User: The target is a RusA family crossover junction endodeoxyribonuclease from Oxalobacteraceae.

Target: MITLTLPIPPTINHYYGQRPRGGQYIKPAGIAFRVAVAEIVAAAQVEPLLGRVSLFAAIHPADRRRQDIDNRAKSLQDALTAAGVWLDDEQIDELHLVRREVVRRGLVRIVITEMKEAA

Starting minibinder: EEEDEDDEAEEYKEILLSAVLVLVLNFSSGEVGPKSADRYKKLFKLLEKAWEAFEKVEGDDEFDDAFDEVDRDVLEDLEKEQ

Modelled complex:
Amino acid sequence: MITLTLPIPPTINHYYGQRPRGGQYIKPAGIAFRVAVAEIVAAAQVEPLLGRVSLFAAIHPADRRRQDIDNRAKSLQDALTAAGVWLDDEQIDELHLVRREVVRRGLVRIVITEMKEAA
Amino acid sequence: EEEDEDDEAEEYKEILLSAVLVLVLNFSSGEVGPKSADRYKKLFKLLEKAWEAFEKVEGDDEFDDAFDEVDRDVLEDLEKEQ
């Protein structure tokens, strides 16, 4: 079981941009989040999880603006993958998202659990 | 909600501020004490990278104030423990 506190993930539209001739790039907000997650994961000395995983994320918004709860989930998953928490986010069998109370500047609290084999 | 430059700059600043404060929080709660030099060095390297990216958007006094407060407090603690 891995428990981390991370910065508020950017929405996916602010994580990735689209090139005029096709292809994606990572926007400045995505780069900042990705680097922060990498440093936090490294400091926690998390080894890659190789099995099936459950990802729980308690999202604490920075303010009371209206936001869809799932707009930040892909950015979170991609940054965790880049940080080496797992090899591929295809390993995620369960994703639990909850909105919690506002926290100044925002943050997300995550719990990652290895799932037992079904068979 | 609109995809103009002000909206993207606001999101970028929010992410930077969240990242700086959360990294300081994780640093403090994980290794509180004078022997956290490696984690402190990694935190400053991250802040340097975030600062370089932030310079492309425009300065934010709120970000600079928060960074200076955190940096001063941590440096003072390290000097006392050295």

Advisor: All structures and binding effects discussed here are computed predictions, not experimental findings.

User: What does E11R/L16Q do to the binder?

Advisor: Binder E11 contacts target H14 and forms a salt bridge with target R72, while L16 grazes target A32. The predicted effect is strongly negative, with no reliable bound arrangement. Arginine may repel target R72, or glutamine may weaken hydrophobic packing.

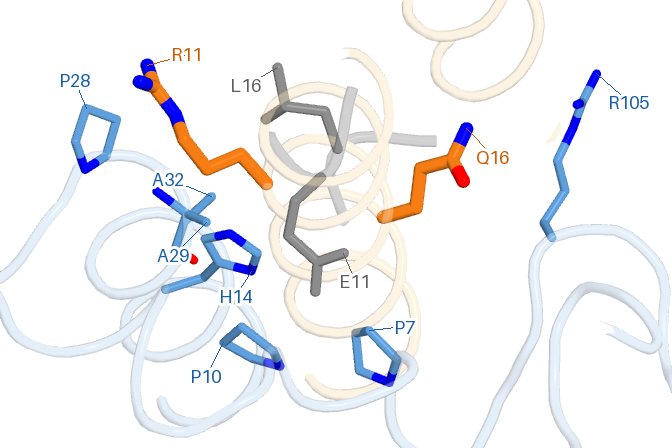
E11R/L16Q overlaid on the parent's pose near target H14 and A32, with old side chains gray, new ones orange and target residues blue. Each close-up shows one of several predicted models, with close polar atoms joined by dashes; the description keeps to bonds found in a majority of the models.

User: And D7E/I15V/N26Y?

Advisor: In helix 1, D7 brushes target H14, I15 rests against target I8, P10 and F33, and N26 hydrogen-bonds to target T5's backbone. This variant is predicted to boost binding and becomes the parent. E7 stays peripheral, V15 trades target I8 for A32, and Y26 keeps the hydrogen bond while packing against target T5 and I40. Binder E14 also pairs with target R72. The added contacts may help, but no mutation is isolated.

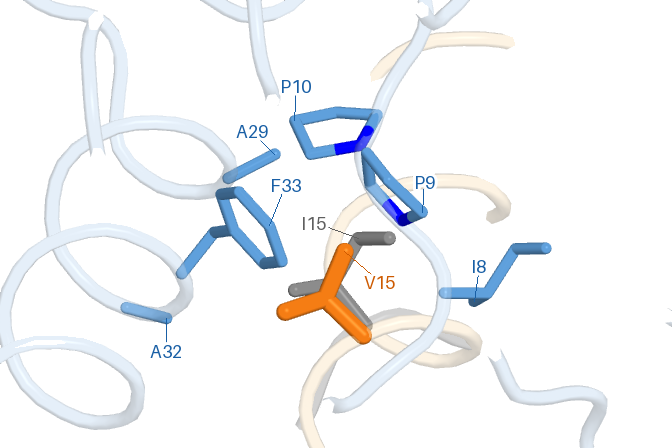
I15V among target I8, P10, A32 and F33.

User: What about S18W/A19L/L25F?

Advisor: S18 hydrogen-bonds to the target backbone at I8 and G106, A19 lies against target P7, and L25 skims target L107. The variant comes out far behind in the prediction, without a dependable placement. Larger side chains probably overcrowd this close approach.

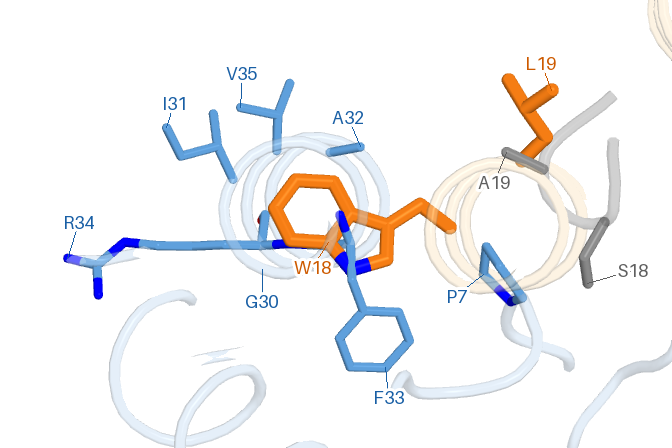
S18W/A19L overlaid on the parent's pose, with target P7, A32 and F33.

User: How does Y12L/L46V/V57A fare?

Advisor: Y12 covers target P28, A29 and A32, L46 grazes target V35, and V57 has no steady partner. The mutations are predicted to diminish binding. V46 settles against target V35, but L12 misses target A32, suggesting that the ring's reach matters.

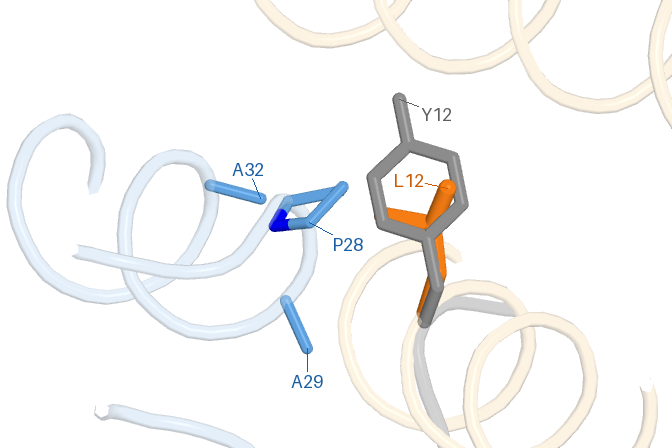
Y12L beside target P28, A29 and A32.

User: And D4G/R39F/L43F?

Advisor: Loop residue D4 makes no lasting contact. In helix 2, R39 pairs with target E39 and lies along A42 and A43, while L43 meets target A36 and E39. The predicted effect is negative. F39 touches target E39 and F43 meets target V35 and A36, but the binder shifts and its K42 loses a salt bridge to target E39. Bulk at 43 may displace the helix.

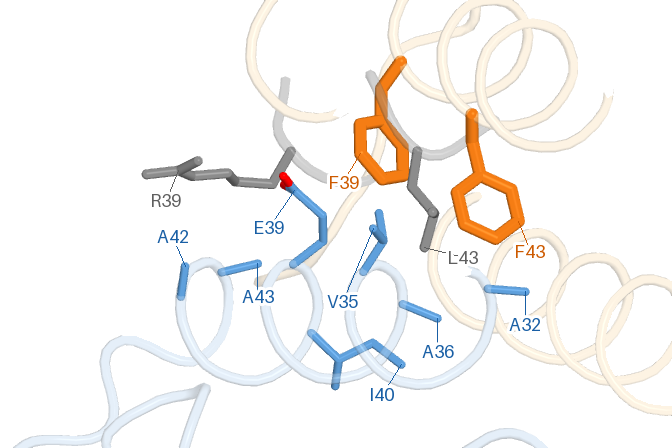
R39F/L43F near target V35, A36 and E39.

User: What happens with E11A/L21E/S36A?

Advisor: E11 engages target P10, T11, H14 and R72, L21 leans on target R105, and S36 on target A43. The variant comes out ahead in the prediction and is carried forward. A11 retains only target H14, binder A36 keeps target A43, and E8 gains a hydrogen bond to target H14. E21 adds a salt bridge to target R105, a plausible source of the gain.

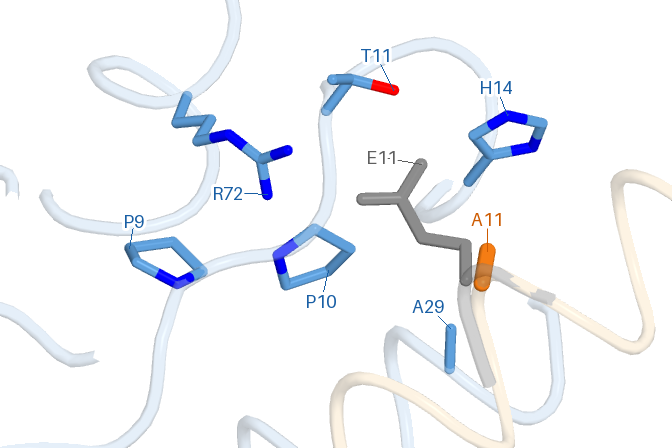
E11A near target P10, T11, H14 and R72.

User: What about E8Y/S18Y?

Advisor: E8 bonds to target H14 and K27, and S18 to the target backbone. The pair is predicted to be highly deleterious, leaving no credible pose. As with tryptophan, a ring at 18 probably cannot fit, though losing E8 may contribute.

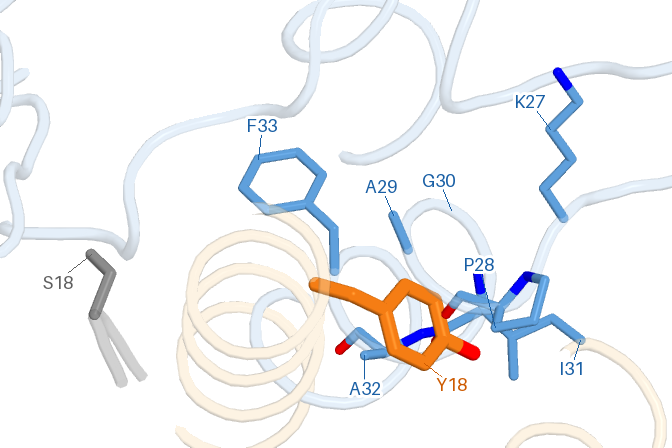
S18Y overlaid on the parent's pose, with target K27 through F33.

User: And Y12T/D71L/R72E?

Advisor: Y12 rests on target P28 and A32, while binder D71 and R72 lack steady target contacts. The prediction puts this variant behind. T12 keeps target P28 and hydrogen-bonds to target A29's backbone but, like leucine, loses target A32, which may explain the decline.

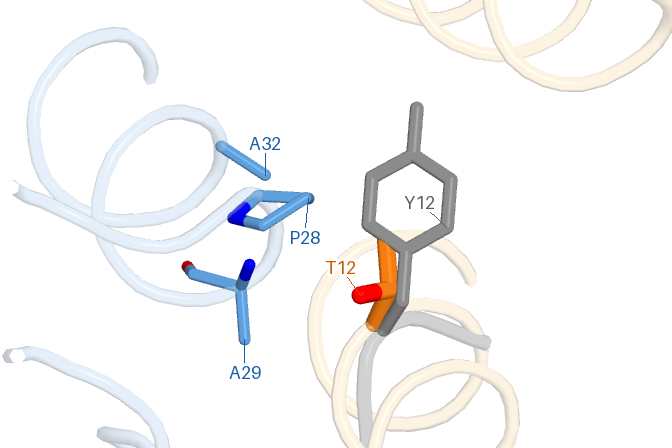
Y12T beside target P28, A29 and A32.

User: What does E8D/E14D/L43V do?

Advisor: E8 reaches target H14 and K27, E14 target I8 and R72, and L43 target A36 and E39. Shortening all three is predicted to diminish binding. D8 keeps only target K27, D14 loses its salt bridge, and V43 keeps only target E39. Lost reach seems to outweigh new packing by binder L47 and F54.

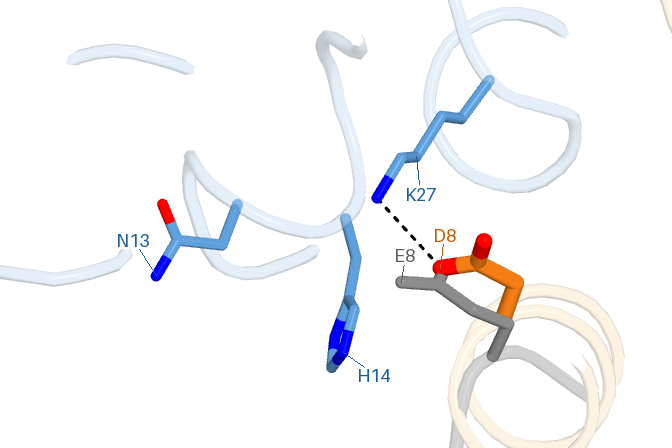
E8D near target H14 and K27.

User: And E8D/K45A/R72E?

Advisor: Of these binder residues, only E8 steadily touches the target, at H14 and K27. The predicted effect is again negative. D8 holds target K27 but releases H14, so length appears to matter even with charge preserved.

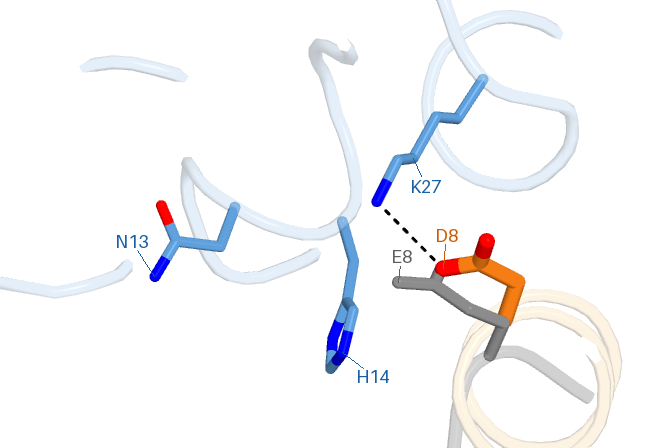
E8D with target N13, H14 and K27.

User: How about E8N/Y12I?

Advisor: E8 spans target H14 and K27, and Y12 spans target P28 and A32. This variant comes out behind in the prediction. Uncharged N8 scarcely reaches either partner, and I12 meets target P28 and A29 but not A32. Either loss could be responsible.

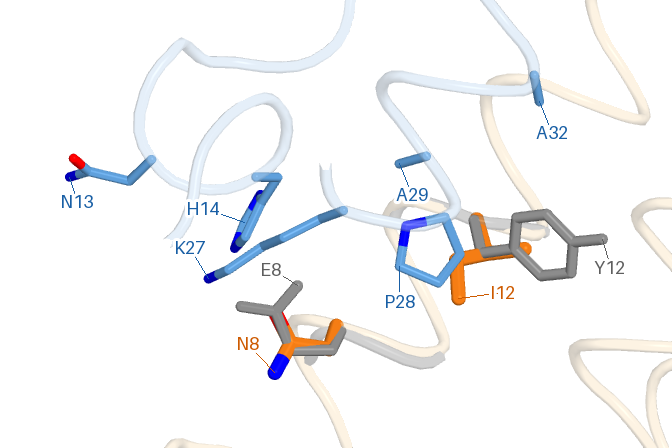
E8N/Y12I near target H14, K27, P28 and A32.

User: What about R39G/F67L/D73I?

Advisor: R39 contacts target E39, A42 and A43, whereas F67 and D73 have no stable target partners. The combination is predicted to be neutral, so the parent stays. G39 makes little contact, while L43 picks up target I40. The arginine's salt bridge appears dispensable.

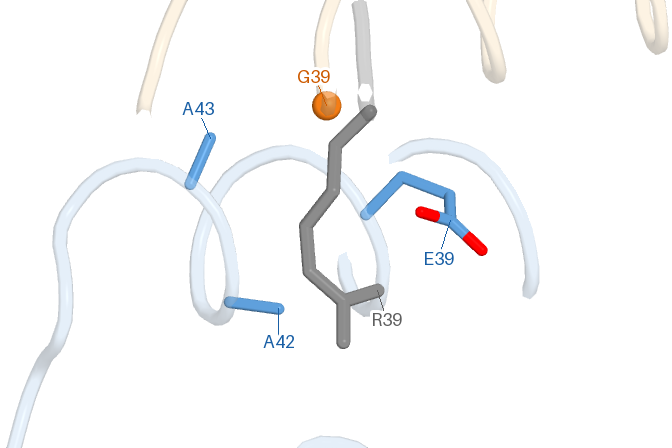
R39G beside target E39, A42 and A43.

User: And E21R/L43Y/F67L?

Advisor: E21 pairs with target R105, L43 sits against target A36 and E39, and F67 makes no steady contact. The mutations are predicted to diminish binding sharply, and no trustworthy pose emerges. Arginine may repel target R104 and R105, and tyrosine may crowd position 43.

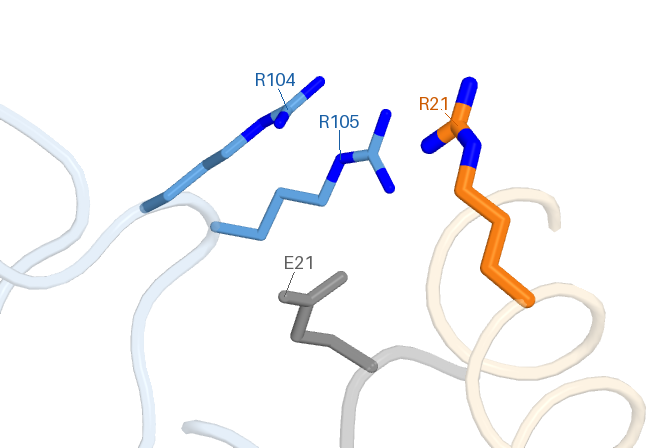
E21R overlaid on the parent's pose near target R104 and R105.

User: What does E8Q/Y40N do?

Advisor: E8 bonds to target H14 and K27, and Y40 covers target I40 and A43. The pair is predicted to be deleterious. Q8 touches target K27 without a salt bridge, N40 loses steady contact, and neighboring helix 2 contacts loosen. Both lost charge and lost packing may count.

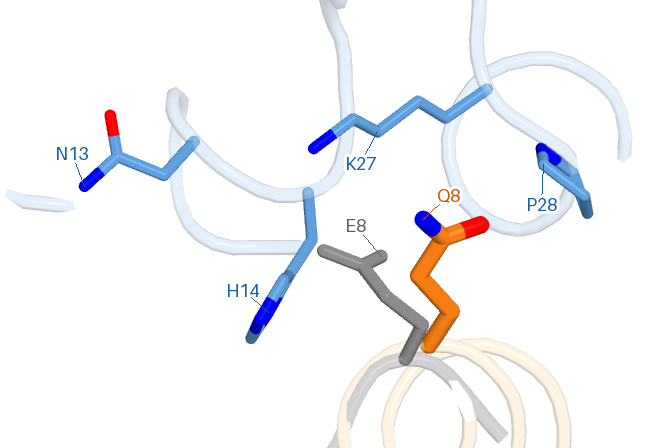
E8Q near target H14 and K27.

User: And L17G/A36S?

Advisor: L17 lies against target R105, and binder A36 against target A43. The predicted effect is negative, with both contacts fading. Serine at 36 maintains its contact in earlier parents, so glycine, which removes packing and tends to destabilize helices, may be the larger problem.

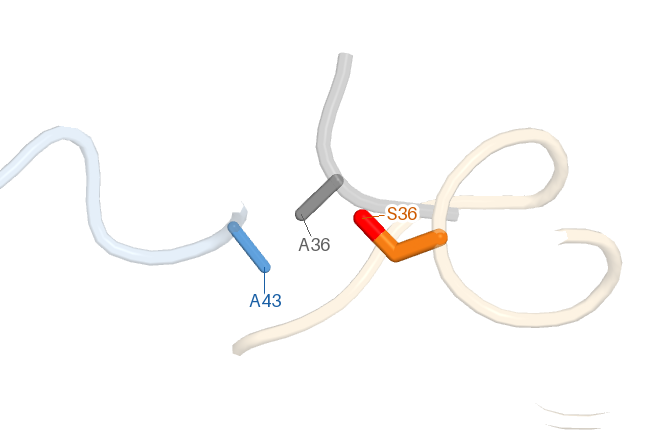
A36S beside target A43.

User: How does V15T/E21K/A36D fare?

Advisor: V15 nestles among target P10, A32 and F33, E21 pairs with target R105, and binder A36 meets target A43. The variant falls behind in the prediction. T15 exchanges target P10 for A29, and D36 keeps target A43. K21 contacts target R104, R105 and L107 without the salt bridge. Charge reversal and polar groups on nonpolar surfaces are plausible costs.

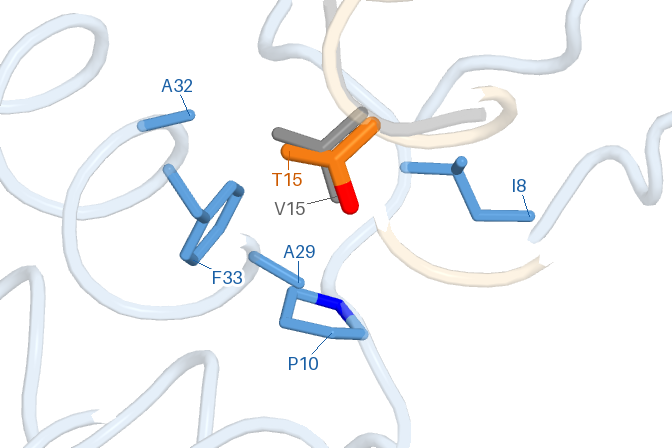
V15T among target P10, A29, A32 and F33.

User: What about G33T/R39Y?

Advisor: Loop residue G33 has no steady partner, while R39 contacts target E39, A42 and A43. The pair is predicted to be beneficial and is kept. Y39 gives up the salt bridge but stays on target A42 and A43, and T33 gains no contact. A ring may suit those alanines, though the contacts alone do not explain the gain.

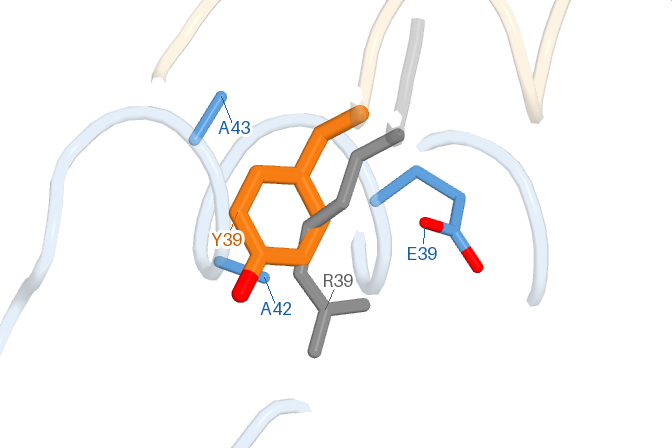
R39Y beside target E39, A42 and A43.

User: Which design is best overall?

Advisor: The one carrying D7E/E11A/I15V/L21E/N26Y/G33T/S36A/R39Y, which comes out far ahead of the start in the prediction.

Its sequence: EEEDEDEEAEAYKEVLLSAVEVLVLYFSSGEVTPKAADYYKKLFKLLEKAWEAFEKVEGDDEFDDAFDEVDRDVLEDLEKEQ

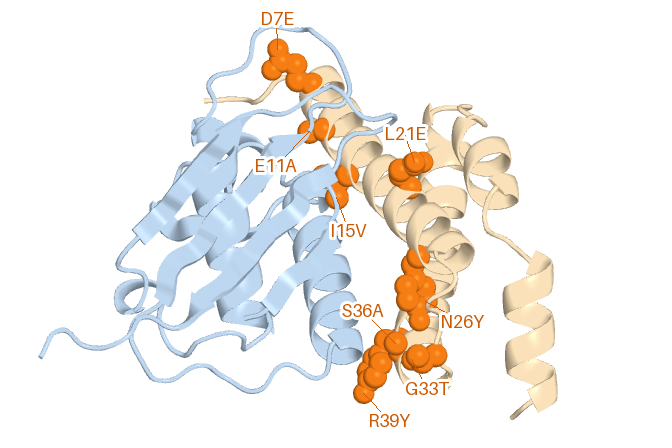
The final complex, with the target pale blue, the binder pale orange and mutated side chains as orange spheres.

User: What does this target want from a binder?

Advisor: Because the mutations come in groups, individual preferences are inferred. On helix 1, the predictions favor glutamates facing basic residues: E8 for target K27 and nearby H14, E14 for target R72, and E21 for target R104 and R105. Between them, they favor aromatic Y12 over target P28 and A32, hydrophobic V15 and L17, and small S18 bonding to the target backbone, with A19 and V22 against target P7.

On helix 2, they favor binder A36, Y39 and Y40 around target A43, leucine at 43, and K42 paired with target E39. They disfavor aromatic bulk at binder positions 18 and 43, positive charge at 11 or 21, shorter or uncharged side chains at 8, and smaller ones at 12.